# Side-chain swaps in a minibinder against centromere protein S

Centromere protein S is a histone-fold protein involved in kinetochore assembly and DNA repair. The site considered here is mostly helical, with two short loops, and mixes nonpolar patches with charged side chains. The binder has 75 residues and three helices. Nothing here rests on a binding measurement: every structure and every outcome is computed.

Target sequence: MAEGQEEHFSRTQRLKAAVHYVVGSLCQEVADDKEIDFSKQAIAAISEITFRQCESFAKDLEIFARHAKRTTINMDDVKLLARRSRSLYAHISKCSDEIAANSLEQKEKKKKKSVSGGNVSRNSDMDTVVPESKD

Starting binder: MDEVEKLFKKFLSSGGASEALRKILREFIDFKFERSPVSEEVKEAIIEYLAVDIIEDIYDFALSLKKSEELEKEE

The two are predicted to dock like this:
């Protein structure tokens, strides 16, 4: 009873392992379809990110319901998260702002070239390199 | 678009990994919302959205790996 944290931790570990198993199966199907191989390290990384996303998803739903002064999660909450592809865009913009603010402070003493920055599309100036209609 | 839609339909009609994913997600959701009143309809919606997100993430990662391989070959 006083050790509820340990029991909760153990269940979380089991769920994490279950997620890892399922992600491995999904990766195998995708690998077969796309003719690539996922390394064990890649599968482990995907599994960890997947588990964290599941936890974040559940937490967000609870927050939405509490913000709406409800005790019940409903379809509106789920629909709000489904718009995350647009929220993902906003999240990326926020990350971009953080990088810019960091750059302003640490205004590179070397050269001003954030190579790994999100300027990839602008850098490769190429319009859809493969606009082919081929399957 | 068309590729994503085809993959989604194929995944839904497949009973293997899709069914296993849904079972695991349901166990996760049941655990997380053990004390929160969540209807079965809402739980199913949550499971579907998570499943789609997970599949899309894996697909996007696979495309990134493929792109990296092409860059390595180009060099």
């Amino acid at each position: 009873m006083a050790e509820g944290q340990e029991e909760h931790f153990s269940r979380t570990q089991r769920l994490k392992a279950a997620v890892h198993y399922v992600v491995g199966s999904l990766c195998q199907e995708v690998a077969d379809d796309k003719e690539i191989d996922f390394s064990k390290q890649a599968i482990a990384a995907i599994s960890e990110i997947t588990f964290r996303q599941c936890e974040s998803f559940a937490k967000d739903l609870e927050i939405f319901a509490r913000h709406a002064k409800r005790t019940t999660i409903n379809m509106d909450d789920v629909k709000l998260l489904a718009r995350r592809s647009r929220s993902l865009y906003a999240h990326i913009s926020k990350c971009s702002d953080e990088i810019a603010a960091n750059s302003l402070e640490q205004k590179e003493k070397k050269k001003k070239k954030s190579v790994s920055g999100g300027n990839v599309s602008r850098n490769s100036d190429m319009d859809t390199v493969v606009p082919e209609s081929k399957d | 678009m068309d590729e994503v839609e085809k993959l989604f339909k194929k995944f839904l009609s497949s009973g293997g990994a899709s069914e296993a994913l849904r079972k695991i997600l349901r166990e996760f959701i049941d655990f997380k919302f053990e004390r929160s009143p969540v209807s079965e309809e809402v739980k199913e919606a949550i499971i579907e959205y998570l499943a789609v997100d997970i599949i899309e993430d894996i697909y996007d990662f696979a495309l990134s790996l493929k792109k990296s391989e092409e860059l390595e070959k180009e060099e």

At the outset, the binder's second helix lies along target Leu15, Val22 and Leu26 and reaches Phe51. Its third helix runs from target Ile73 and Met75, past Phe57, to Ile36 and Phe38. All swaps are in the binder, and each design is built from and compared with the best design so far.

## A20L/F33L/K66V

In the binder's second helix, Ala20 grazes target Val22, while Phe33 rests against target Ala58, Glu62 and Ile73. Lys66, in the third helix, touches target Ile36 and hydrogen-bonds to the backbone of Lys34.

Predicted binding is essentially unchanged, so the starting design stays. Leu20 reaches target Tyr21 and Val22, Leu33 keeps the phenylalanine's partners, and Val66 gives up the hydrogen bond. Small gains and losses may cancel.

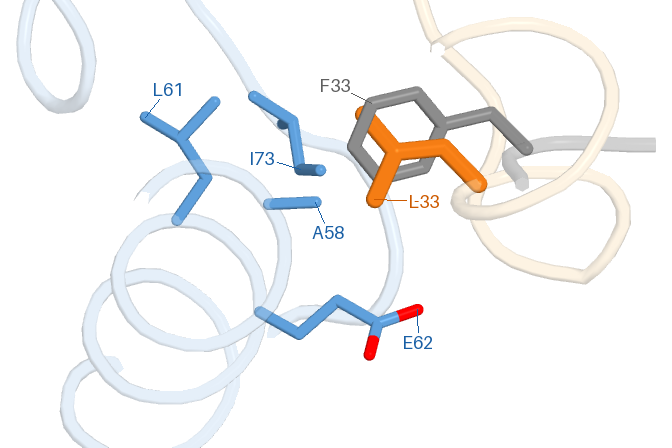
F33L beside target Ala58, Leu61, Glu62 and Ile73, with the old side chain gray, the new one orange and target residues blue. In every panel, a dashed line is a polar contact in that particular model; the text goes by what most predictions agree on, which may be fewer bonds.

## A17R/V42T/A45L

Binder Ala17, in the second helix, meets target Ser25, Leu26 and Glu29. In the third helix, Val42 lies against target Ile73, Asn74 and Met75, and Ala45 touches only Met75.

The result is a predicted gain, and this becomes the best design so far. Arg17 hydrogen-bonds to target Ser25 and forms a salt bridge with Glu29, while Thr42 keeps the valine's neighbors. Leu45 extends beyond target Met75 to Val78, Ile92, Cys95, Ser96 and Ile99. Filling this largely nonpolar pocket is a plausible source of the gain, though no swap is tested alone.

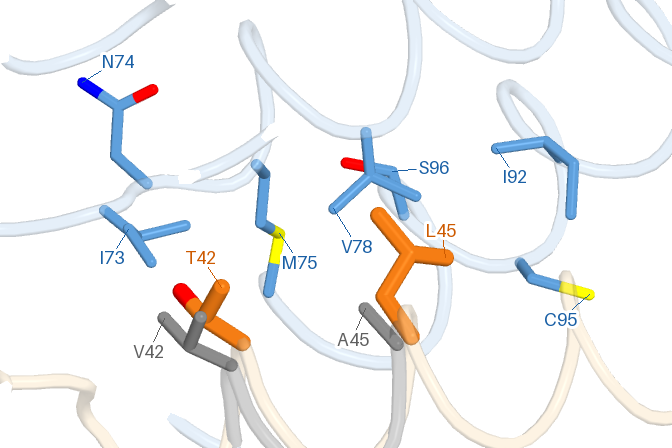
A45L and V42T among target Ile73, Asn74, Met75, Val78, Ile92, Cys95 and Ser96, with the old binder laid onto the new pose.

## S36N/E41D/F61M

Ser36, in the binder's loop, hydrogen-bonds to target Glu62. In the third helix, Glu41 touches target Ile99 and hydrogen-bonds to Ser103, and Phe61 sits against target Phe38 and Ile46.

The prediction hardly moves, and the swaps are dropped. Asn36 loses its hydrogen bond, but Asp41 still bonds to target Ser103 and Met61 covers the same nonpolar pair. Similar chemistry seems to suffice at the latter two positions.

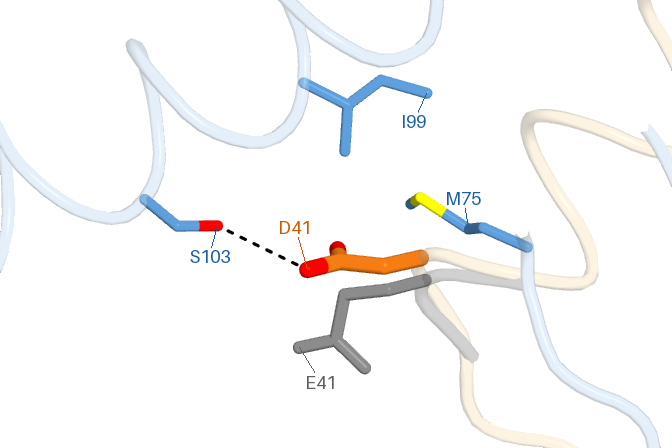
E41D with target Met75, Ile99 and Ser103.

## F8I

Phe8, in the binder's first helix, leans on target His91.

With isoleucine here the binder is predicted to bind better, and F8I is carried forward. Ile8 touches the same histidine, and binder Ile55 loses contact with target Leu26. The contacts do not explain the gain; perhaps the smaller side chain lets the first helix settle more comfortably.

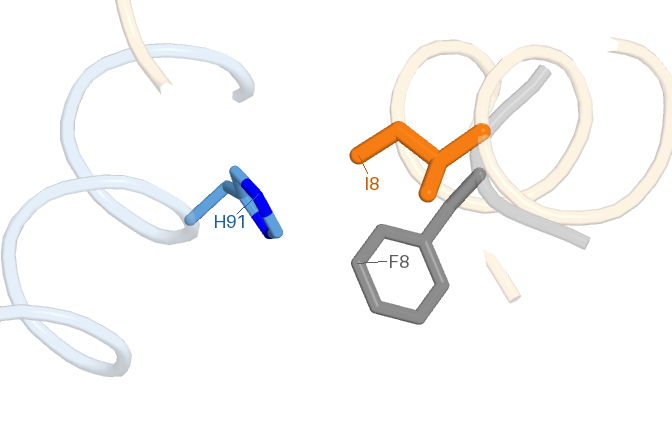
F8I next to target His91.

## I24V/E34R/Y49W

Binder Ile24, in the second helix, touches target Ala18 and Val22, and Glu34, in the loop, forms a salt bridge with target Arg11. Tyr49, in the third helix, sits among target Phe57, Val78, Leu81, Ala82, Leu88 and Ile92 and hydrogen-bonds to Arg84.

A large predicted loss follows, and the design is set aside. Val24 keeps its neighbors and adds target Val19. Arg34 loses the salt bridge and puts a positive charge near target Arg11. Trp49 occupies the tyrosine's pocket without the hydrogen bond, and binder Val4 and Ile8 leave target His91. Charge reversal and extra bulk are both plausible causes.

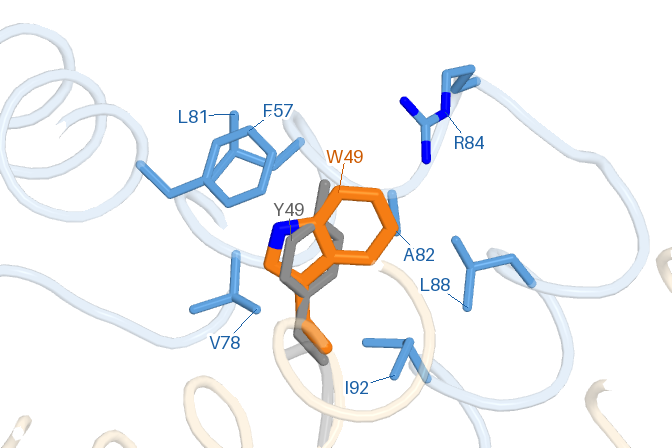
Y49W among target Phe57, Val78, Leu81, Ala82, Arg84, Leu88 and Ile92.

## F28L/L45Q/E48T

Phe28, in the binder's second helix, spans target Leu15, Phe51, Cys54 and Glu55. In the third helix, Leu45 fills the pocket between target Met75 and Ile99, and Glu48 touches target Cys95 and hydrogen-bonds to His91.

This design is predicted to bind far worse and is discarded. Leu28 retains only target Phe51 and Cys54, Gln45 only Met75 and Cys95, and Thr48 has no lasting contact. A polar amide probably suits the nonpolar pocket poorly, but all three positions lose ground and the blame cannot be divided.

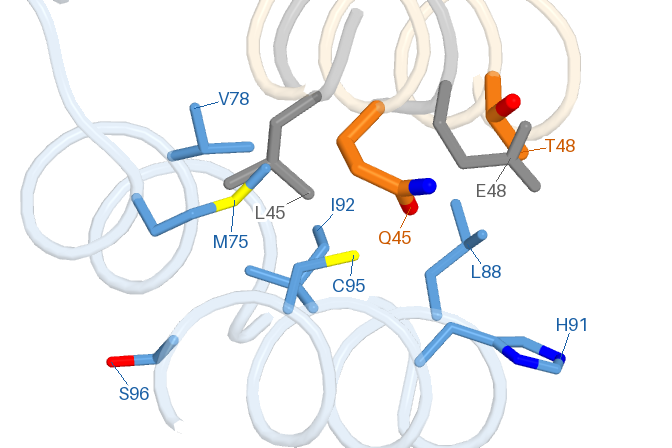
L45Q and E48T near target Met75, Val78, Leu88, His91, Ile92, Cys95 and Ser96.

## L50M

Leu50, midway along the binder's third helix, touches target Cys54 and Phe57.

Methionine makes no real predicted difference, so leucine stays. Met50 reaches both target residues, as might be expected of a flexible nonpolar side chain of similar size.

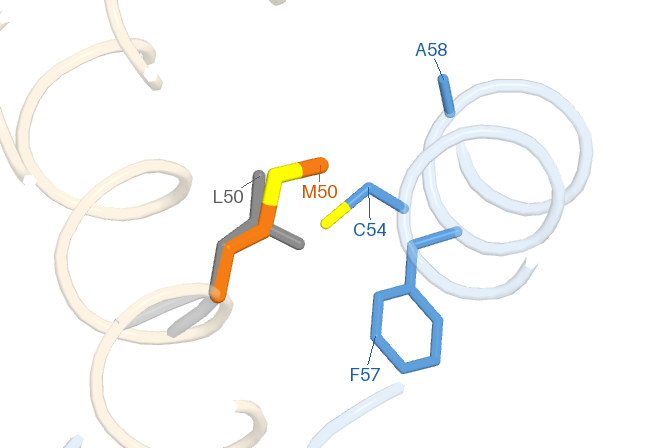
L50M with target Cys54, Phe57 and Ala58.

## K10A/F11V/Y49H

In the binder's first helix, Lys10 forms a salt bridge with target Asp33, and Phe11 covers target Glu29, Val30 and Asp33. Binder Tyr49 lies in its nonpolar pocket, bonded to target Arg84.

Together the swaps give a predicted loss and are not kept. Neither Ala10 nor Val11 holds a steady contact. His49 stays in the pocket but hydrogen-bonds to the backbone of target Val78 instead. The loss could reflect the first helix's reduced contact, a smaller and more polar ring in the pocket, or both.

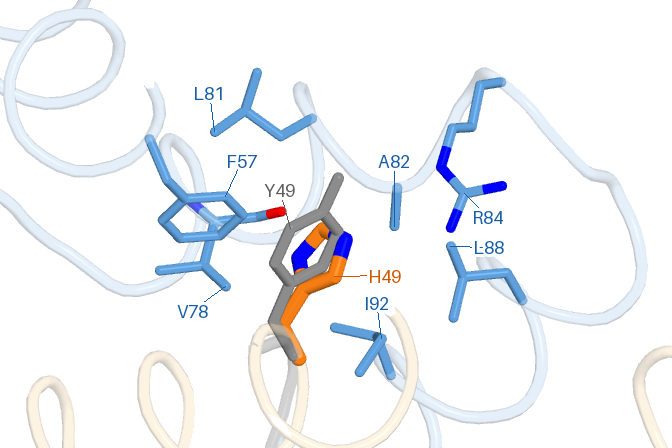
Y49H among target Phe57, Val78, Leu81, Ala82, Arg84, Leu88 and Ile92.

## S36M

Binder Ser36 offers a hydrogen bond from the loop to target Glu62.

The design is predicted to bind about as well as before, and serine remains. Met36 trades the bond for contact with target Glu62, Thr72 and Ile73. Since the design with asparagine also held level, this bond appears dispensable.

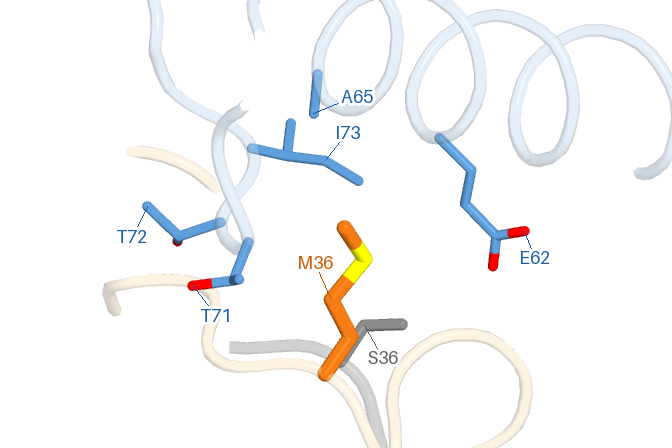
S36M beside target Glu62, Ala65, Thr71, Thr72 and Ile73.

## F11Y/K32R/D53Y

Binder Phe11 rests on target Glu29, Val30 and Asp33. Lys32, in the second helix, forms a salt bridge with target Glu55. Asp53, in the third, forms one with target Arg84 and touches Phe57.

The computed outcome is a draw, leaving the best design so far in place. Tyr11 adds a hydrogen bond to target Asp33, Arg32 moves its salt bridge to Glu62, and Tyr53 lies against Gln53 and Phe57. Binder positions 49 and 53 both lose their bonds to target Arg84, so those bonds seem either minor or compensated.

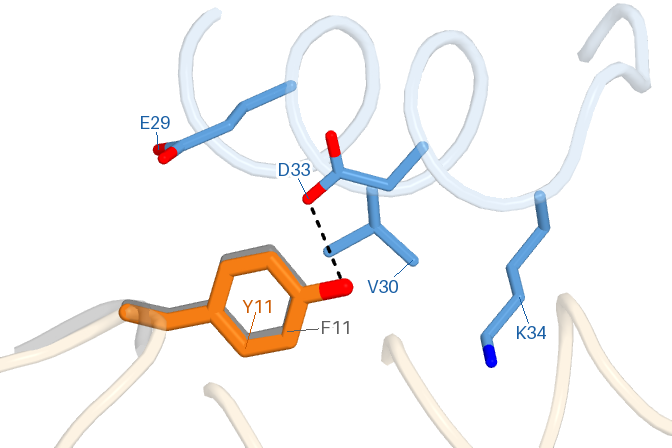
F11Y with target Glu29, Val30, Asp33 and Lys34.

## F31W/L50V/I54T

Phe31, in the binder's second helix, lies along target His8, Arg11, Thr12 and Leu15. In the third helix, Leu50 touches target Cys54 and Phe57, and Ile54 meets target Thr50.

The combination is predicted to bind worse and goes no further. Trp31 and Thr54 keep their predecessors' partners, while Val50 loses target Cys54. Two smaller side chains, one of them polar, may loosen the central packing, although the contacts do not single out a cause.

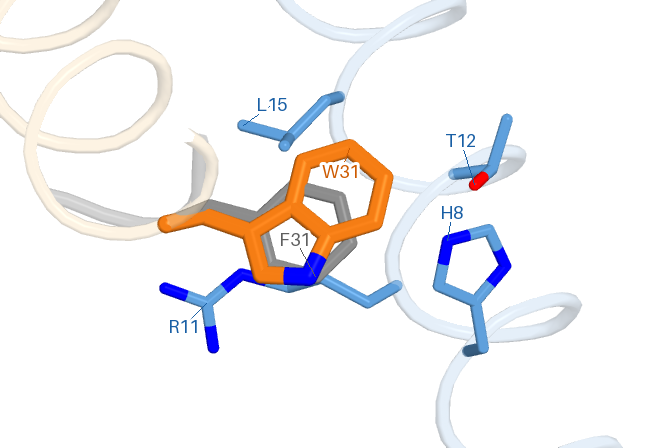
F31W against target His8, Arg11, Thr12 and Leu15.

## P37L

Pro37, in the binder's loop, makes a backbone-to-backbone hydrogen bond with target Ile73.

Neither a gain nor a loss is predicted, and proline is retained. Leu37 preserves the bond, which does not involve the side chain, and adds contacts with target Thr71 and Thr72. These may be too exposed to contribute much.

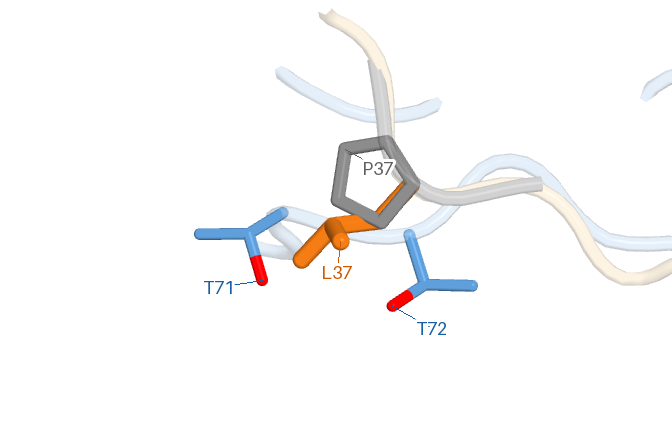
P37L beside target Thr71 and Thr72.

## V52F

Val52, in the binder's third helix, touches target Leu88.

This single swap brings a large predicted loss, so valine stays. Phe52 reaches target Ser87, Leu88 and His91, but binder Val4 loses Ser87 and His91, and Ile8 loses His91. The ring probably takes space the first helix needs. One residue can gain contacts at the expense of the whole interface.

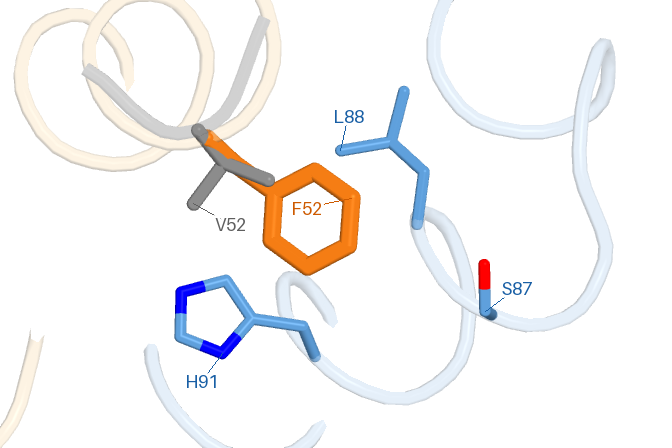
V52F with target Ser87, Leu88 and His91.

## D2E/D53E/E69V

Near the binder's two ends, Asp2 brushes target Ser87 and Glu69 brushes target Ile36. Binder Asp53 touches target Phe57 and pairs with Arg84.

Predicted binding holds level, and nothing is carried forward. Glu2 and Val69 make no stable contacts. Glu53 keeps target Phe57 but loses the salt bridge, and binder Tyr49 again loses its bond to Arg84. That missing bond alone is therefore unlikely to explain the losses in the Trp49 and His49 designs.

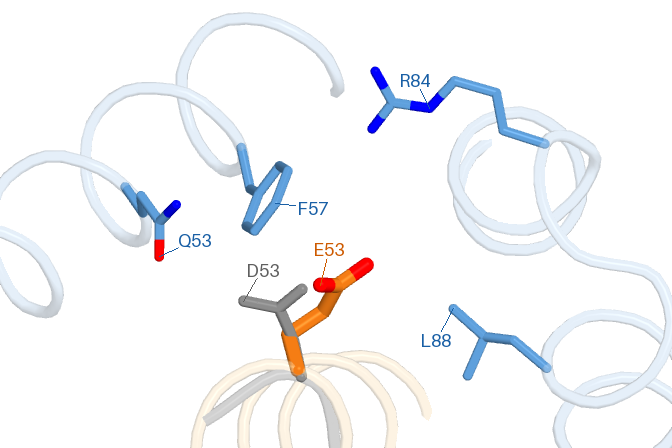
D53E near target Gln53, Phe57, Arg84 and Leu88.

## F31I

The ring of binder Phe31 contacts target His8, Arg11, Thr12 and Leu15.

Isoleucine leaves the prediction much the same and is not adopted. Ile31 touches only target Arg11, which suggests that broad coverage of this edge of the site adds little.

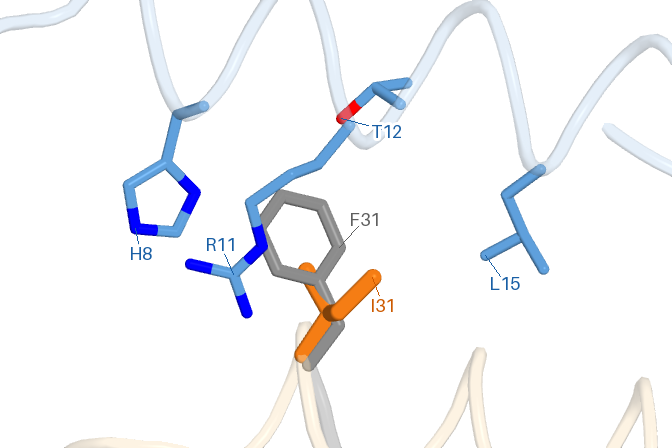
F31I with target His8, Arg11, Thr12 and Leu15.

## E69Q

Glu69, late in the binder's third helix, only skims target Ile36.

There is no appreciable predicted change, so glutamate remains. Gln69 hydrogen-bonds to the backbone of target Asp37, but at this peripheral position the bond probably just replaces one with water.

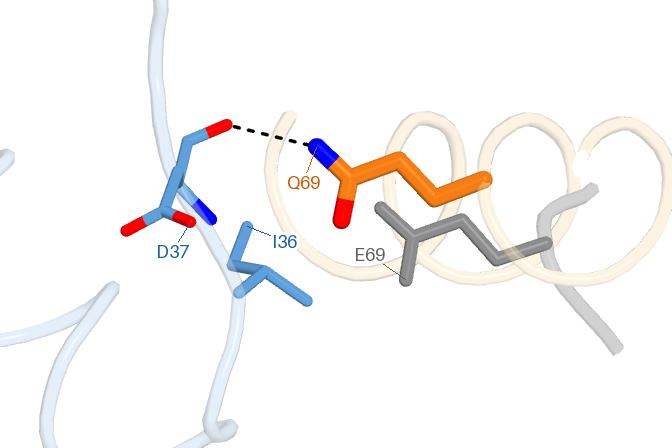
E69Q beside target Ile36 and Asp37.

## D2G/R17I/L50Q

Binder Asp2 lightly touches target Ser87. Arg17 bonds to target Ser25 and Glu29, and Leu50 lies against target Cys54 and Phe57.

The design ties with the best design so far in predicted binding and does not replace it. Gly2 remains marginal, Ile17 rests on target Ser25, Leu26 and Glu29 without polar bonds, and Gln50 keeps only Cys54. Arginine thus seems replaceable, which indirectly favors Leu45 as the source of the gain from A17R/V42T/A45L.

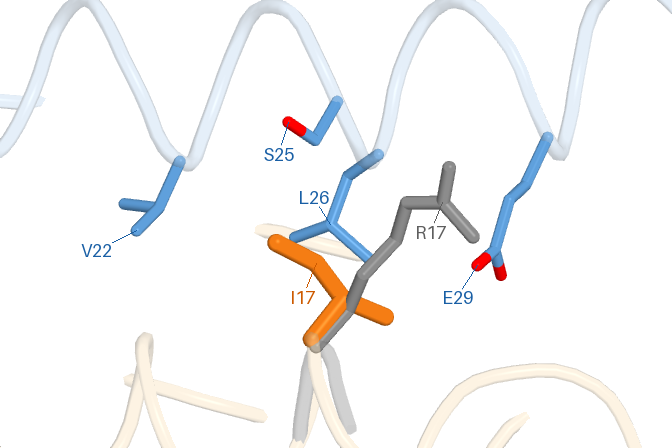
R17I with target Val22, Ser25, Leu26 and Glu29.

## L50I

Binder Leu50 bridges target Cys54 and Phe57.

Its isomer is predicted to bind equally well, and leucine is kept. Ile50 loses target Cys54 just as Val50 did, so that lost contact is unlikely by itself to account for the F31W/L50V/I54T result.

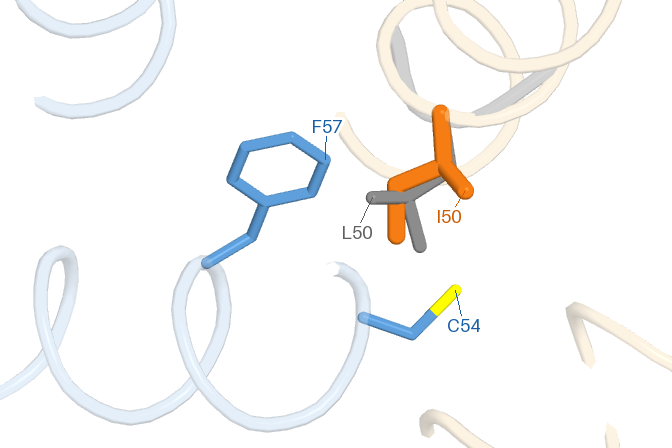
L50I next to target Cys54 and Phe57.

## The final design

The best design overall carries F8I/A17R/V42T/A45L. It is predicted to bind far better than the starting binder, and its interface is modelled with confidence.

Final binder: MDEVEKLIKKFLSSGGRSEALRKILREFIDFKFERSPVSEETKELIIEYLAVDIIEDIYDFALSLKKSEELEKEE

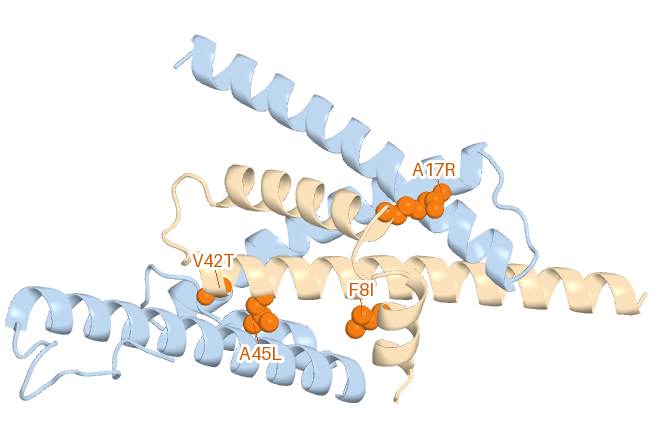
The final complex, with the target pale blue, the binder pale orange and the side chains that differ from the start as orange spheres.

## What this target wants

The predictions favor a nonpolar core built on the binder's second and third helices. That means leucine at 45 for the pocket around target Met75, Val78 and Ile92, tyrosine at 49 beside target Phe57 and Leu88, and phenylalanine at 28 against target Leu15 and Phe51. These preferences come from combined swaps, so each one's share is uncertain. Single swaps give clearer evidence near target His91 and Leu88, favoring isoleucine over phenylalanine at binder position 8 and valine over phenylalanine at 52.

Around the core, the favored design pairs binder Lys10 with target Asp33, Glu34 with target Arg11, and Glu48 with target His91, and it keeps an aromatic ring at 11. Binder positions 36, 37, 50 and 69 tolerate several side chains, 31 accepts isoleucine, and added peripheral contacts bring no predicted gain.

The predictions argue most clearly against bulk at binder position 52 that crowds the first helix away from target His91. More tentatively, they disfavor a polar residue at 45, tryptophan or histidine at 49, a positive charge facing target Arg11, and shrinking several interface side chains at once.